The target is general stress protein 26 from Bacillaceae: MMSTDLKSKITAMFSDHHIGTLATIRRDRPYSRFMLFFHEELTLFCATNEHTHKIEDIKTNPHVHILLGMEGGSWSSPYVEIEAEASFENNNDYKQKFWNEKLSEWIKSPDDPNYLLLKLTPTTIRYFEKAGAAAEVWEG

The starting binder is a 116-residue nanobody: EVQLVESGGGLVQPGRSLTLSCAASGFTIKGLYLGWYRQAPGKQRELVAAILGRFTEYADSVKGRFTISRDNAKNSIYLQMNSLRPEDTALYYCAAYDDDREVFYWGQGTQVTVSS

Here is the predicted structure of the unmutated complex.
């Protein structure tokens, strides 16, 4: 009953917010960093450089967590917590789709040999209308 | 030595504008997550504005009034604050997240006081 309305709330969050955090596991400990997130339906994607610690973390343990929405400021702003499985998207059409010149500070072109596209497939998405609200939960 | 130094704070009347500046040294800001945070007395530190590449995000309370920007050549981060309100009174901190070292860098803060 919640899935269509909740899915709409989640996709609106994905469309409205691109800056978020990606948490990975490294030697049984969590590490996070800020990433730019793009989406297709409920699947998230990150363009990244293959020579980073997060890539080695994901190769060892693909379970990741994503926090998306306004961080640390507004008690009234919605946000999402996402449990996901990370994988590497090798399809060149997808790499072209998600590259753009706004990423040129990290990836010079869609043909950059260091360009690696992460595919983040959600297993659980927790939507919060505001800080302290009960989660509305989508499960994959 | 890594350092972030904020400047531009002060006492102003409601409705006025201020520009905060943050000079970074010991590292390059290009490509990093950069943000302005604020902490009012007795409150938690909160995000005011963030920039990563050409994407920005703002706290709802400042949207339309504040603008974050950066100048990679000057290795500096800015916050333009327009239409200031008493509720904007806080200590404002510049922050950068270094992906390679996986640490936040913070400035010492600059006080903004908006008083009628």
């Amino acid at each position: 009953m919640m899935s269509t309305d909740l899915k709409s709330k989640i996709t609106a969050m994905f469309s409205d917010h691109h800056i978020g955090t990606l948490a990975t596991i490294r030697r049984d400990r969590p590490y996070s960093r800020f990433m730019l997130f793009f989406h297709e339906e409920l699947t998230l994607f990150c363009a990244t450089n293959e020579h980073t610690h997060k890539i080695e973390d994901i190769k060892t343990n693909p379970h990741v967590h994503i926090l998306l929405g306004m961080e640390g400021g507004s008690w009234s702003s919605p946000y999402v917590e996402i449990e996901a499985e990370a994988s590497f998207e090798n399809n060149n059409d997808y790499k072209q789709k998600f590259w753009n010149e706004k990423l040129s500070e990290w990836i010079k072109s869609p043909d950059d040999p260091n360009y690696l596209l992460l595919k983040l497939t959600p297993t659980t998405i927790r939507y919060f209308e505001k800080a302290g609200a009960a989660a509305e939960v989508w499960e994959g | 030595e890594v350092q972030l130094v904020e400047s531009g704070g002060g006492l102003v009347q409601p409705g006025r504008s201020l520009t905060l500046s943050c000079a970074a040294s010991g590292f390059t800001i290009k490509g990093l997550y950069l943000g302005w945070y604020r902490q009012a007395p007795g409150k938690q530190r909160e995000l005011v504005a963030a920039i990563l590449g050409r994407f920005t995000e703002y706290a709802d309370s400042v949207k339309g009034r504040f603008t974050i920007s950066r100048d990679n050549a000057k290795n500096s981060i800015y916050l333009q604050m327009n239409s200031l309100r008493p509720e904007d009174t806080a200590l404002y901190y510049c922050a950068a997240y270094d992906d390679d070292r996986e640490v936040f860098y913070w400035g010492q803060g600059t006080q903004v006081t908006v008083s009628s």

The site centres on hydrophobic strand residues of the target, Ile19, Phe34, Met35, Leu36 and Phe38, which the binder covers with Tyr33, Leu52, Phe55, Tyr97 and Phe104. Around this patch, target Lys102, Glu105 and Trp106 meet CDR1 and CDR2, while target Arg26 and Arg33 face CDR3. Numbering is sequential along each chain, with no antibody scheme applied.

Nothing here is measured in the lab: both the structures and the effects of the changes are computed predictions. Each design is compared with the reference, meaning the best design so far.

## Design 1: positions 33 and 97

When you put p.Tyr33Val and p.Tyr97Leu into the starting binder, predicted affinity falls sharply. In the reference, Tyr33 of CDR1 rests on target Ile19 and Phe34. Tyr97 of CDR3 lies against target Arg33 and Phe34 and hydrogen-bonds to the Ser32 backbone. The variant cannot be placed reliably, so its contacts are unknown, but smaller aliphatic groups probably cannot cover this surface as the two rings do.

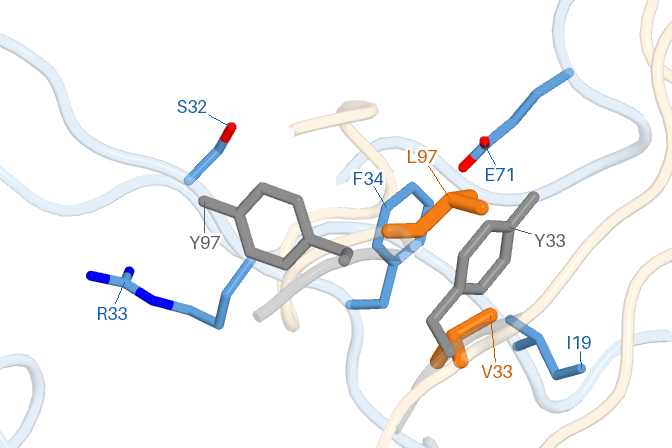
The p.Tyr33Val and p.Tyr97Leu variant laid onto the reference pose, with old side chains gray, new ones orange, and target Ile19, Ser32, Arg33, Phe34 and Glu71 blue. Each close-up shows one of several predicted models, with close polar atoms joined by dashes; only those that persist from model to model count as bonds in the text.

## Design 2: positions 33, 52 and 57

With p.Tyr33Trp, p.Leu52Phe and p.Glu57Phe, affinity probably sinks far below the reference. Leu52 of CDR2 normally sits among target Ile19, Phe34, Met35, Leu36 and Trp106, while binder Glu57 hydrogen-bonds to target His17 and the backbone of His18 and Ile19. No dependable pose emerges. Three bulkier side chains around target Ile19 may simply overcrowd it.

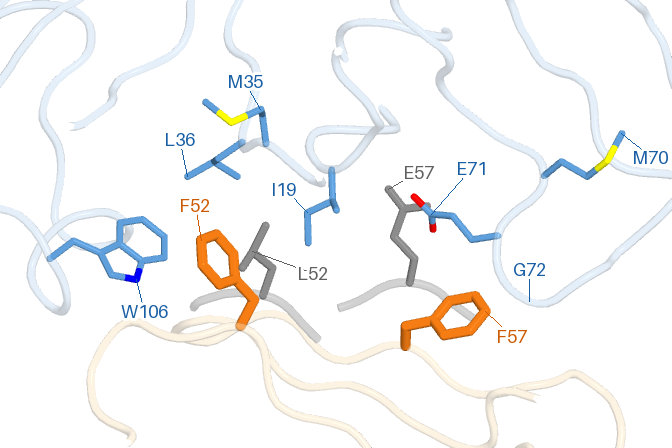
The changes p.Leu52Phe and p.Glu57Phe, with target Ile19, Met35, Leu36, Glu71 and Trp106.

## Design 3: positions 31, 33 and 57

If the binder is given p.Gly31Ile, p.Tyr33Leu and p.Glu57Val, it will likely bind much worse. In the reference, the backbone of CDR1 Gly31 hydrogen-bonds to target Glu105 and Trp106, a close approach that isoleucine could obstruct. The binder also gives up its Tyr33 ring and Glu57 carboxylate. With the variant's pose uncertain, these costs cannot be separated.

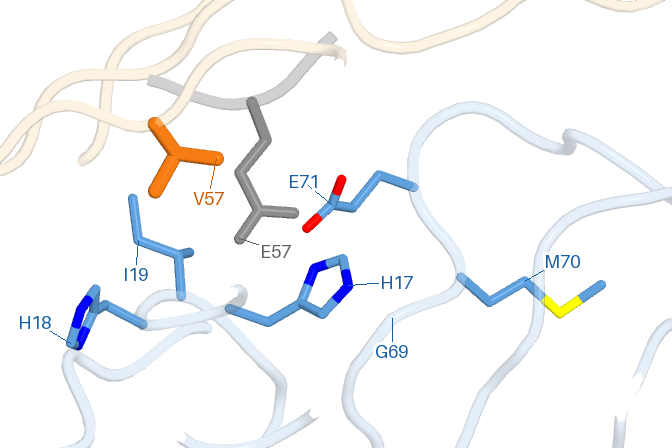
The change p.Glu57Val, with target His17, His18, Ile19 and Glu71.

## Design 4: positions 54, 56 and 104

Together, p.Arg54Lys, p.Thr56Val and p.Phe104Ile are predicted to weaken binding. Little differs in CDR2: residue 54 still leans on target Lys102, and residue 56 still grazes target Ile19. In CDR3, however, Ile104 loses the contact that phenylalanine makes with target Phe34. That is the likeliest cost, and a new contact between binder Asp99 and target Arg33 apparently does not repay it.

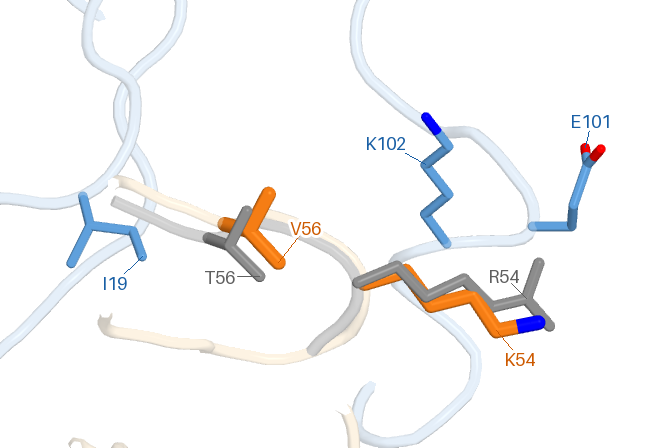
The changes p.Arg54Lys and p.Thr56Val, with target Ile19, Glu101 and Lys102.

## Design 5: position 55

By the model's reckoning, the p.Phe55Tyr variant is a stronger binder than the reference. This CDR2 ring keeps its place against target His18, Ile19, Leu36, Phe38 and Lys102, and the added hydroxyl reaches target Asn100. A hydrogen bond gained with the packing intact plausibly explains the improvement. This design becomes the reference.

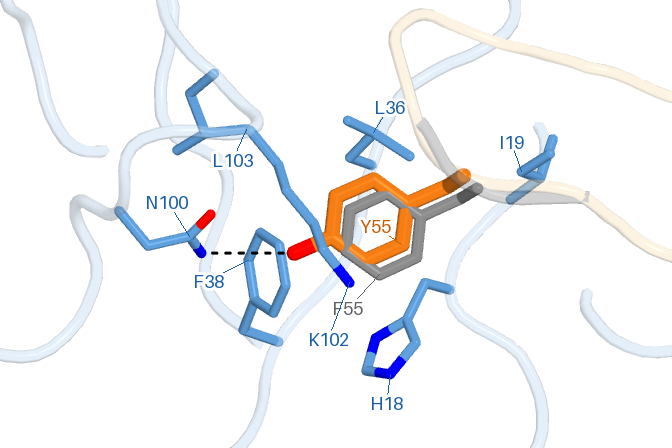
The change p.Phe55Tyr, with target His18, Ile19, Leu36, Phe38, Asn100 and Lys102.

## Design 6: positions 31, 53 and 97

In the mutant carrying p.Gly31Tyr, p.Gly53Arg and p.Tyr97Ser, predicted binding is greatly diminished. Both binder glycines lie near target Trp106, with Gly31 bonding to it through the backbone and Gly53 just brushing it. Large side chains may not fit there, and serine is unlikely to replace the Tyr97 ring against target Arg33 and Phe34. There is no trustworthy pose to check either idea against.

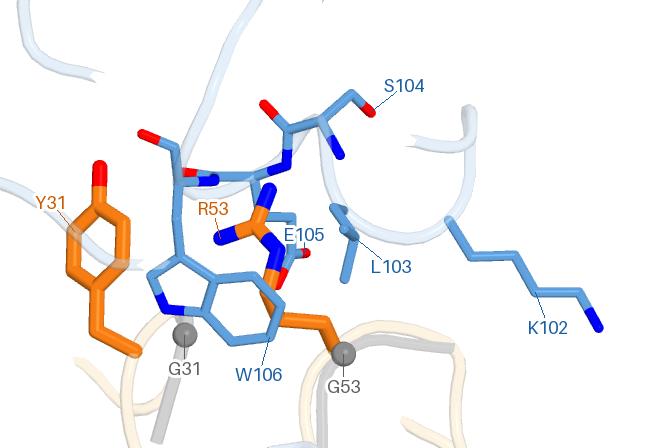
The changes p.Gly31Tyr and p.Gly53Arg laid onto the reference pose, with target Lys102, Glu105 and Trp106.

## Design 7: positions 33, 50 and 57

When you introduce p.Tyr33Met, p.Ala50Met and p.Glu57His, computed affinity falls. Met50 in CDR2 packs against target Ile19 and Glu71, where alanine hardly reaches Ile19. But binder Met33 retains only target Phe34, and His57 makes none of the glutamate's hydrogen bonds. Binder Gly31 and Tyr97 also lose hydrogen bonds, and Tyr55 loses target Ile19, which suggests that the whole interface shifts.

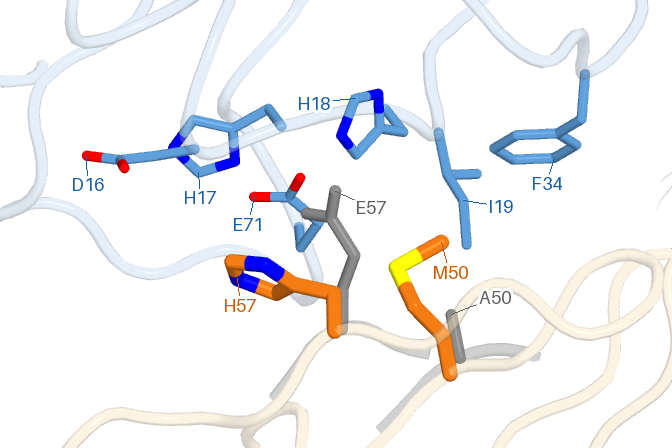
The changes p.Glu57His and p.Ala50Met, with target Asp16, His17, Ile19, Phe34 and Glu71.

## Design 8: positions 54 and 55

With p.Arg54Gly and p.Tyr55Phe, affinity probably rises above the reference. Binder Arg54 lies against target Lys102, another positive residue, whereas Gly54 forms a backbone-to-backbone hydrogen bond with it. Binder Phe55 keeps the ring contacts but loses the bond to target Asn100.

Since tyrosine beats phenylalanine in design 5, glycine is the probable source of the gain, perhaps by removing repulsion and letting the loop approach. This becomes the reference, with both changes.

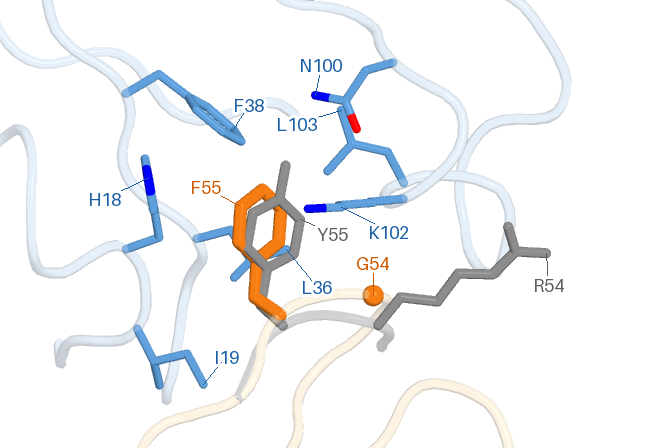
The changes p.Tyr55Phe and p.Arg54Gly, with target His18, Leu36, Phe38, Asn100 and Lys102.

## Design 9: positions 31 and 52

Given p.Gly31Gln and p.Leu52Val, the binder will likely bind far worse. Gln31 still engages target Glu105 and Trp106, through packing and bonds to their backbone. The shorter Val52 keeps target Ile19 and Leu36 but no longer reaches Phe34, Met35 or Trp106. Binder Tyr33 trades target Ile19 for Met35 and Leu36, and binder Phe55 and Tyr97 lose contacts too. An underfilled centre is a reasonable explanation, although neither change is tested alone.

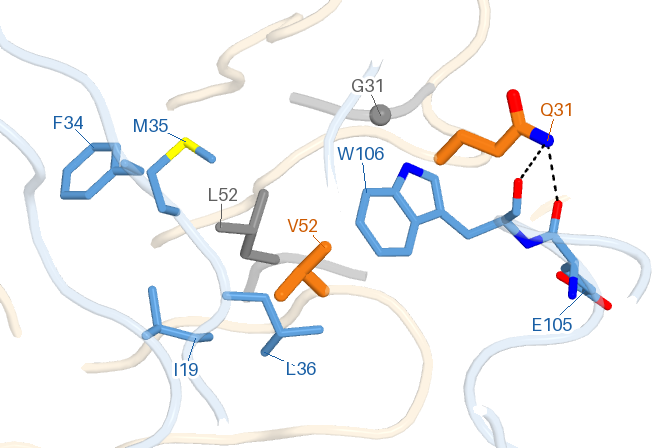
The changes p.Leu52Val and p.Gly31Gln, with target Ile19, Phe34, Met35, Leu36, Glu105 and Trp106.

## Design 10: positions 31 and 102

The pair p.Gly31Pro and p.Glu102Asp is expected to weaken binding. Proline, which has no backbone NH, touches target Trp106 but loses glycine's hydrogen bonds. In CDR3, Glu102 forms a salt bridge with target Arg26 and rests on target Tyr31. Aspartate has the same charge but seems too short for that bridge, and only skims target Tyr31 and Ser32. Either loss could matter.

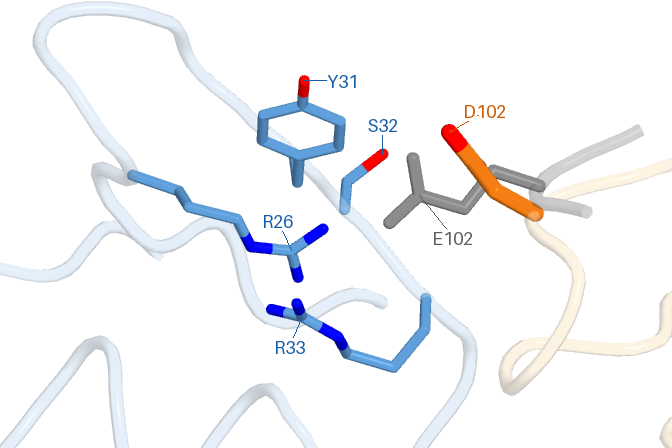
The change p.Glu102Asp, with target Arg26, Tyr31, Ser32 and Arg33.

## Design 11: positions 32, 55 and 97

The model rates the variant with p.Leu32Asn, p.Phe55Tyr and p.Tyr97Phe a stronger binder than the reference. Binder Tyr55 regains its bond to target Asn100, which probably helps as in design 5. Binder Phe97 stays on target Arg33 and Phe34 without the Ser32 bond, so that hydroxyl looks dispensable. Binder residue 32 makes no lasting target contact in either form, so contacts cannot tell us its role. All three changes pass into the new reference.

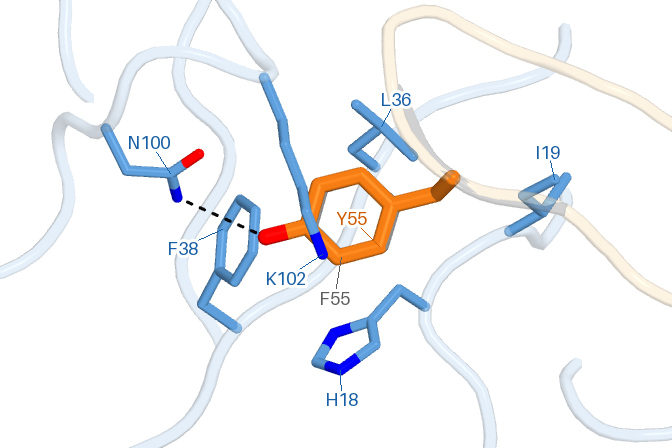
The change p.Phe55Tyr among target His18, Ile19, Leu36, Phe38, Asn100 and Lys102.

## Design 12: position 55

In the p.Tyr55His mutant, modelled binding is diminished. Histidine packs against the same target residues as tyrosine but misses the bond to Asn100. The smaller, more polar ring probably also suits target Leu36 and Phe38 less well. Binder Glu57 picks up bonds to the target backbone, evidently without making up the difference.

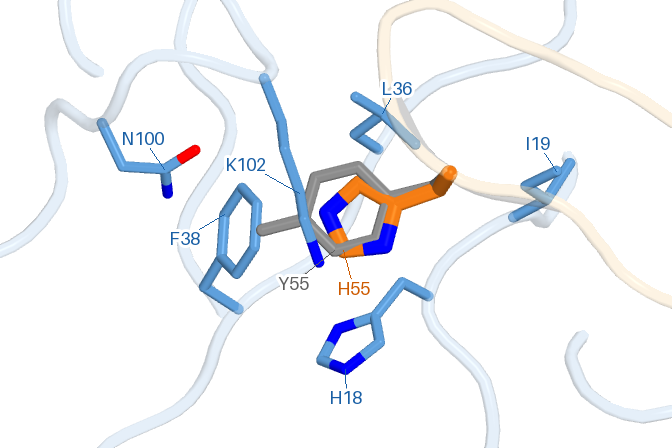
The change p.Tyr55His, with target His18, Ile19, Leu36, Phe38, Asn100 and Lys102.

## Design 13: position 33

When you put p.Tyr33Phe into the binder, predicted affinity roughly holds. In the current reference, Tyr33 hydrogen-bonds to target Glu71 as well as covering Ile19 and Phe34. Phenylalanine drops the bond and keeps the packing, which suggests that the ring does most of the work. The reference keeps tyrosine.

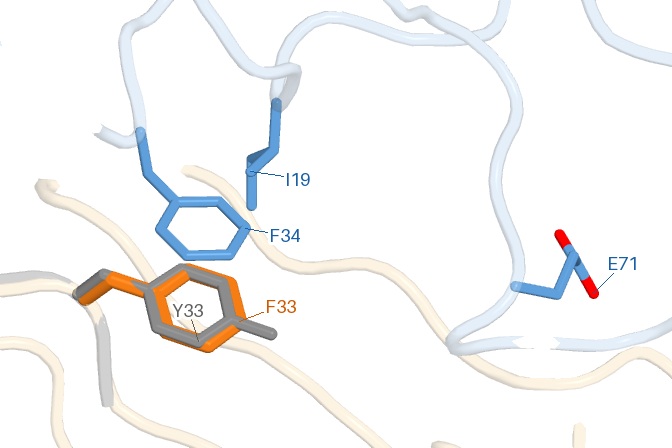
The change p.Tyr33Phe, with target Ile19, Phe34 and Glu71.

## Design 14: positions 33 and 54

With p.Tyr33Asn and p.Gly54Leu, affinity probably drops far below the reference. Asparagine replaces the ring on target Ile19 and Phe34 with a small polar group, and leucine may disfavor the loop shape that lets Gly54 bond to target Lys102. Both readings are tentative, as the variant has no reliable placement.

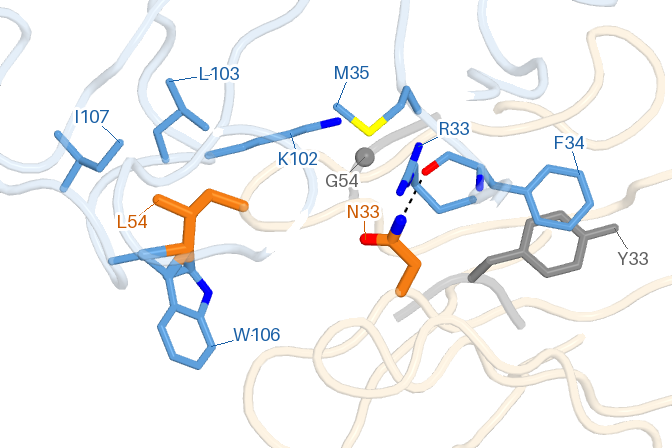
The changes p.Tyr33Asn and p.Gly54Leu, with target Arg33, Phe34, Met35, Lys102 and Trp106.

## Design 15: position 57

If the binder is given p.Glu57Ser, it will likely bind about as well as before. Glu57 hydrogen-bonds to target His17 and lies against Ile19, whereas serine only grazes Ile19. Those contacts seem to be worth little overall, perhaps because water satisfies the glutamate about equally well. The reference keeps Glu57.

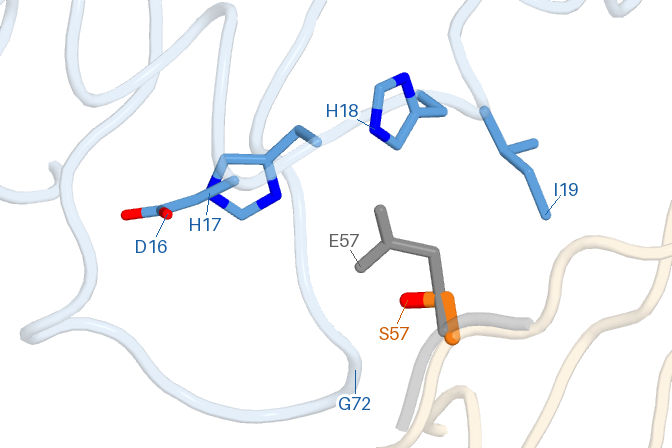
The change p.Glu57Ser, with target Asp16, His17, His18 and Ile19.

## Design 16: positions 33, 54 and 55

Combining p.Tyr33Phe, p.Gly54Leu and p.Tyr55Phe weakens predicted binding severely. Both rings keep their packing and Leu54 touches target Lys102, but the hydrogen bonds to target Glu71, Asn100 and the Lys102 backbone are gone. Binder Phe33 is tolerated alone, and Phe55 does well beside glycine in design 8. That makes Leu54 the leading suspect, though the losses may compound.

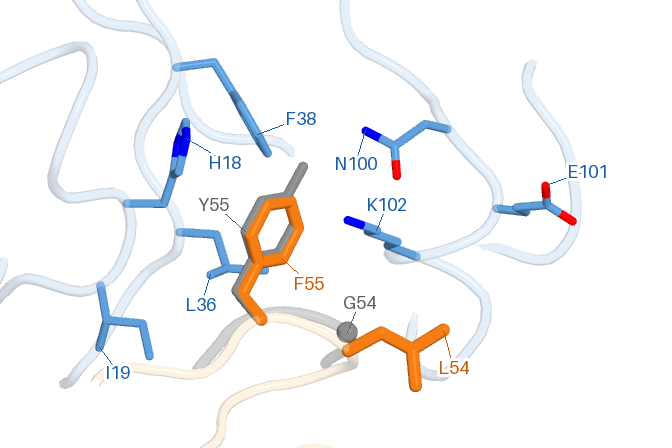
The changes p.Tyr55Phe and p.Gly54Leu, with target His18, Leu36, Phe38, Asn100 and Lys102.

## What the target wants

The best overall is design 11, which carries p.Leu32Asn, p.Arg54Gly, p.Phe55Tyr and p.Tyr97Phe and is predicted to bind far better than the start: EVQLVESGGGLVQPGRSLTLSCAASGFTIKGNYLGWYRQAPGKQRELVAAILGGYTEYADSVKGRFTISRDNAKNSIYLQMNSLRPEDTALYYCAAFDDDREVFYWGQGTQVTVSS

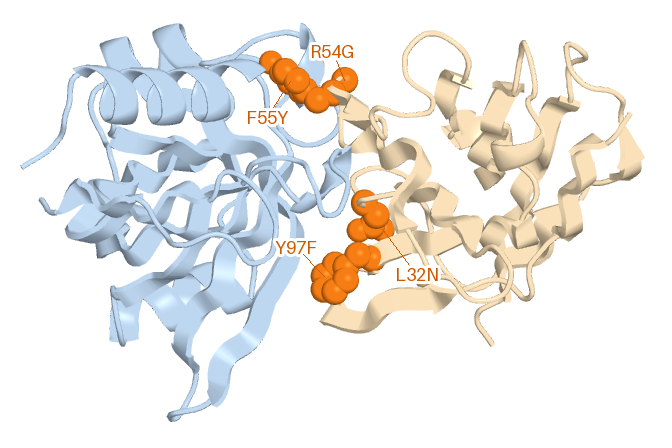
The whole final complex, with the target pale blue, the binder pale orange and side chains that differ from the start as orange spheres.

The predictions favor a closely fitted hydrophobic cover over target Ile19, Phe34 and Leu36. On the binder, that means leucine at 52 and aromatic rings at 33, 97 and probably 104, with hydroxyls optional at 33 and 97. At binder position 55, tyrosine is preferred to phenylalanine or histidine, apparently because it reaches target Asn100.

Around that core, they favor glycine at binder positions 31 and 54, where the backbone bonds to the target stretch from Lys102 to Trp106, and a glutamate at 102 long enough to reach target Arg26. Binder position 57 accepts either glutamate or serine.

The things to avoid are side chains on those glycines, a larger or smaller residue at 52, and non-aromatic replacements for the rings. These warnings come from combined changes, so they are less certain position by position than the preference for Tyr55.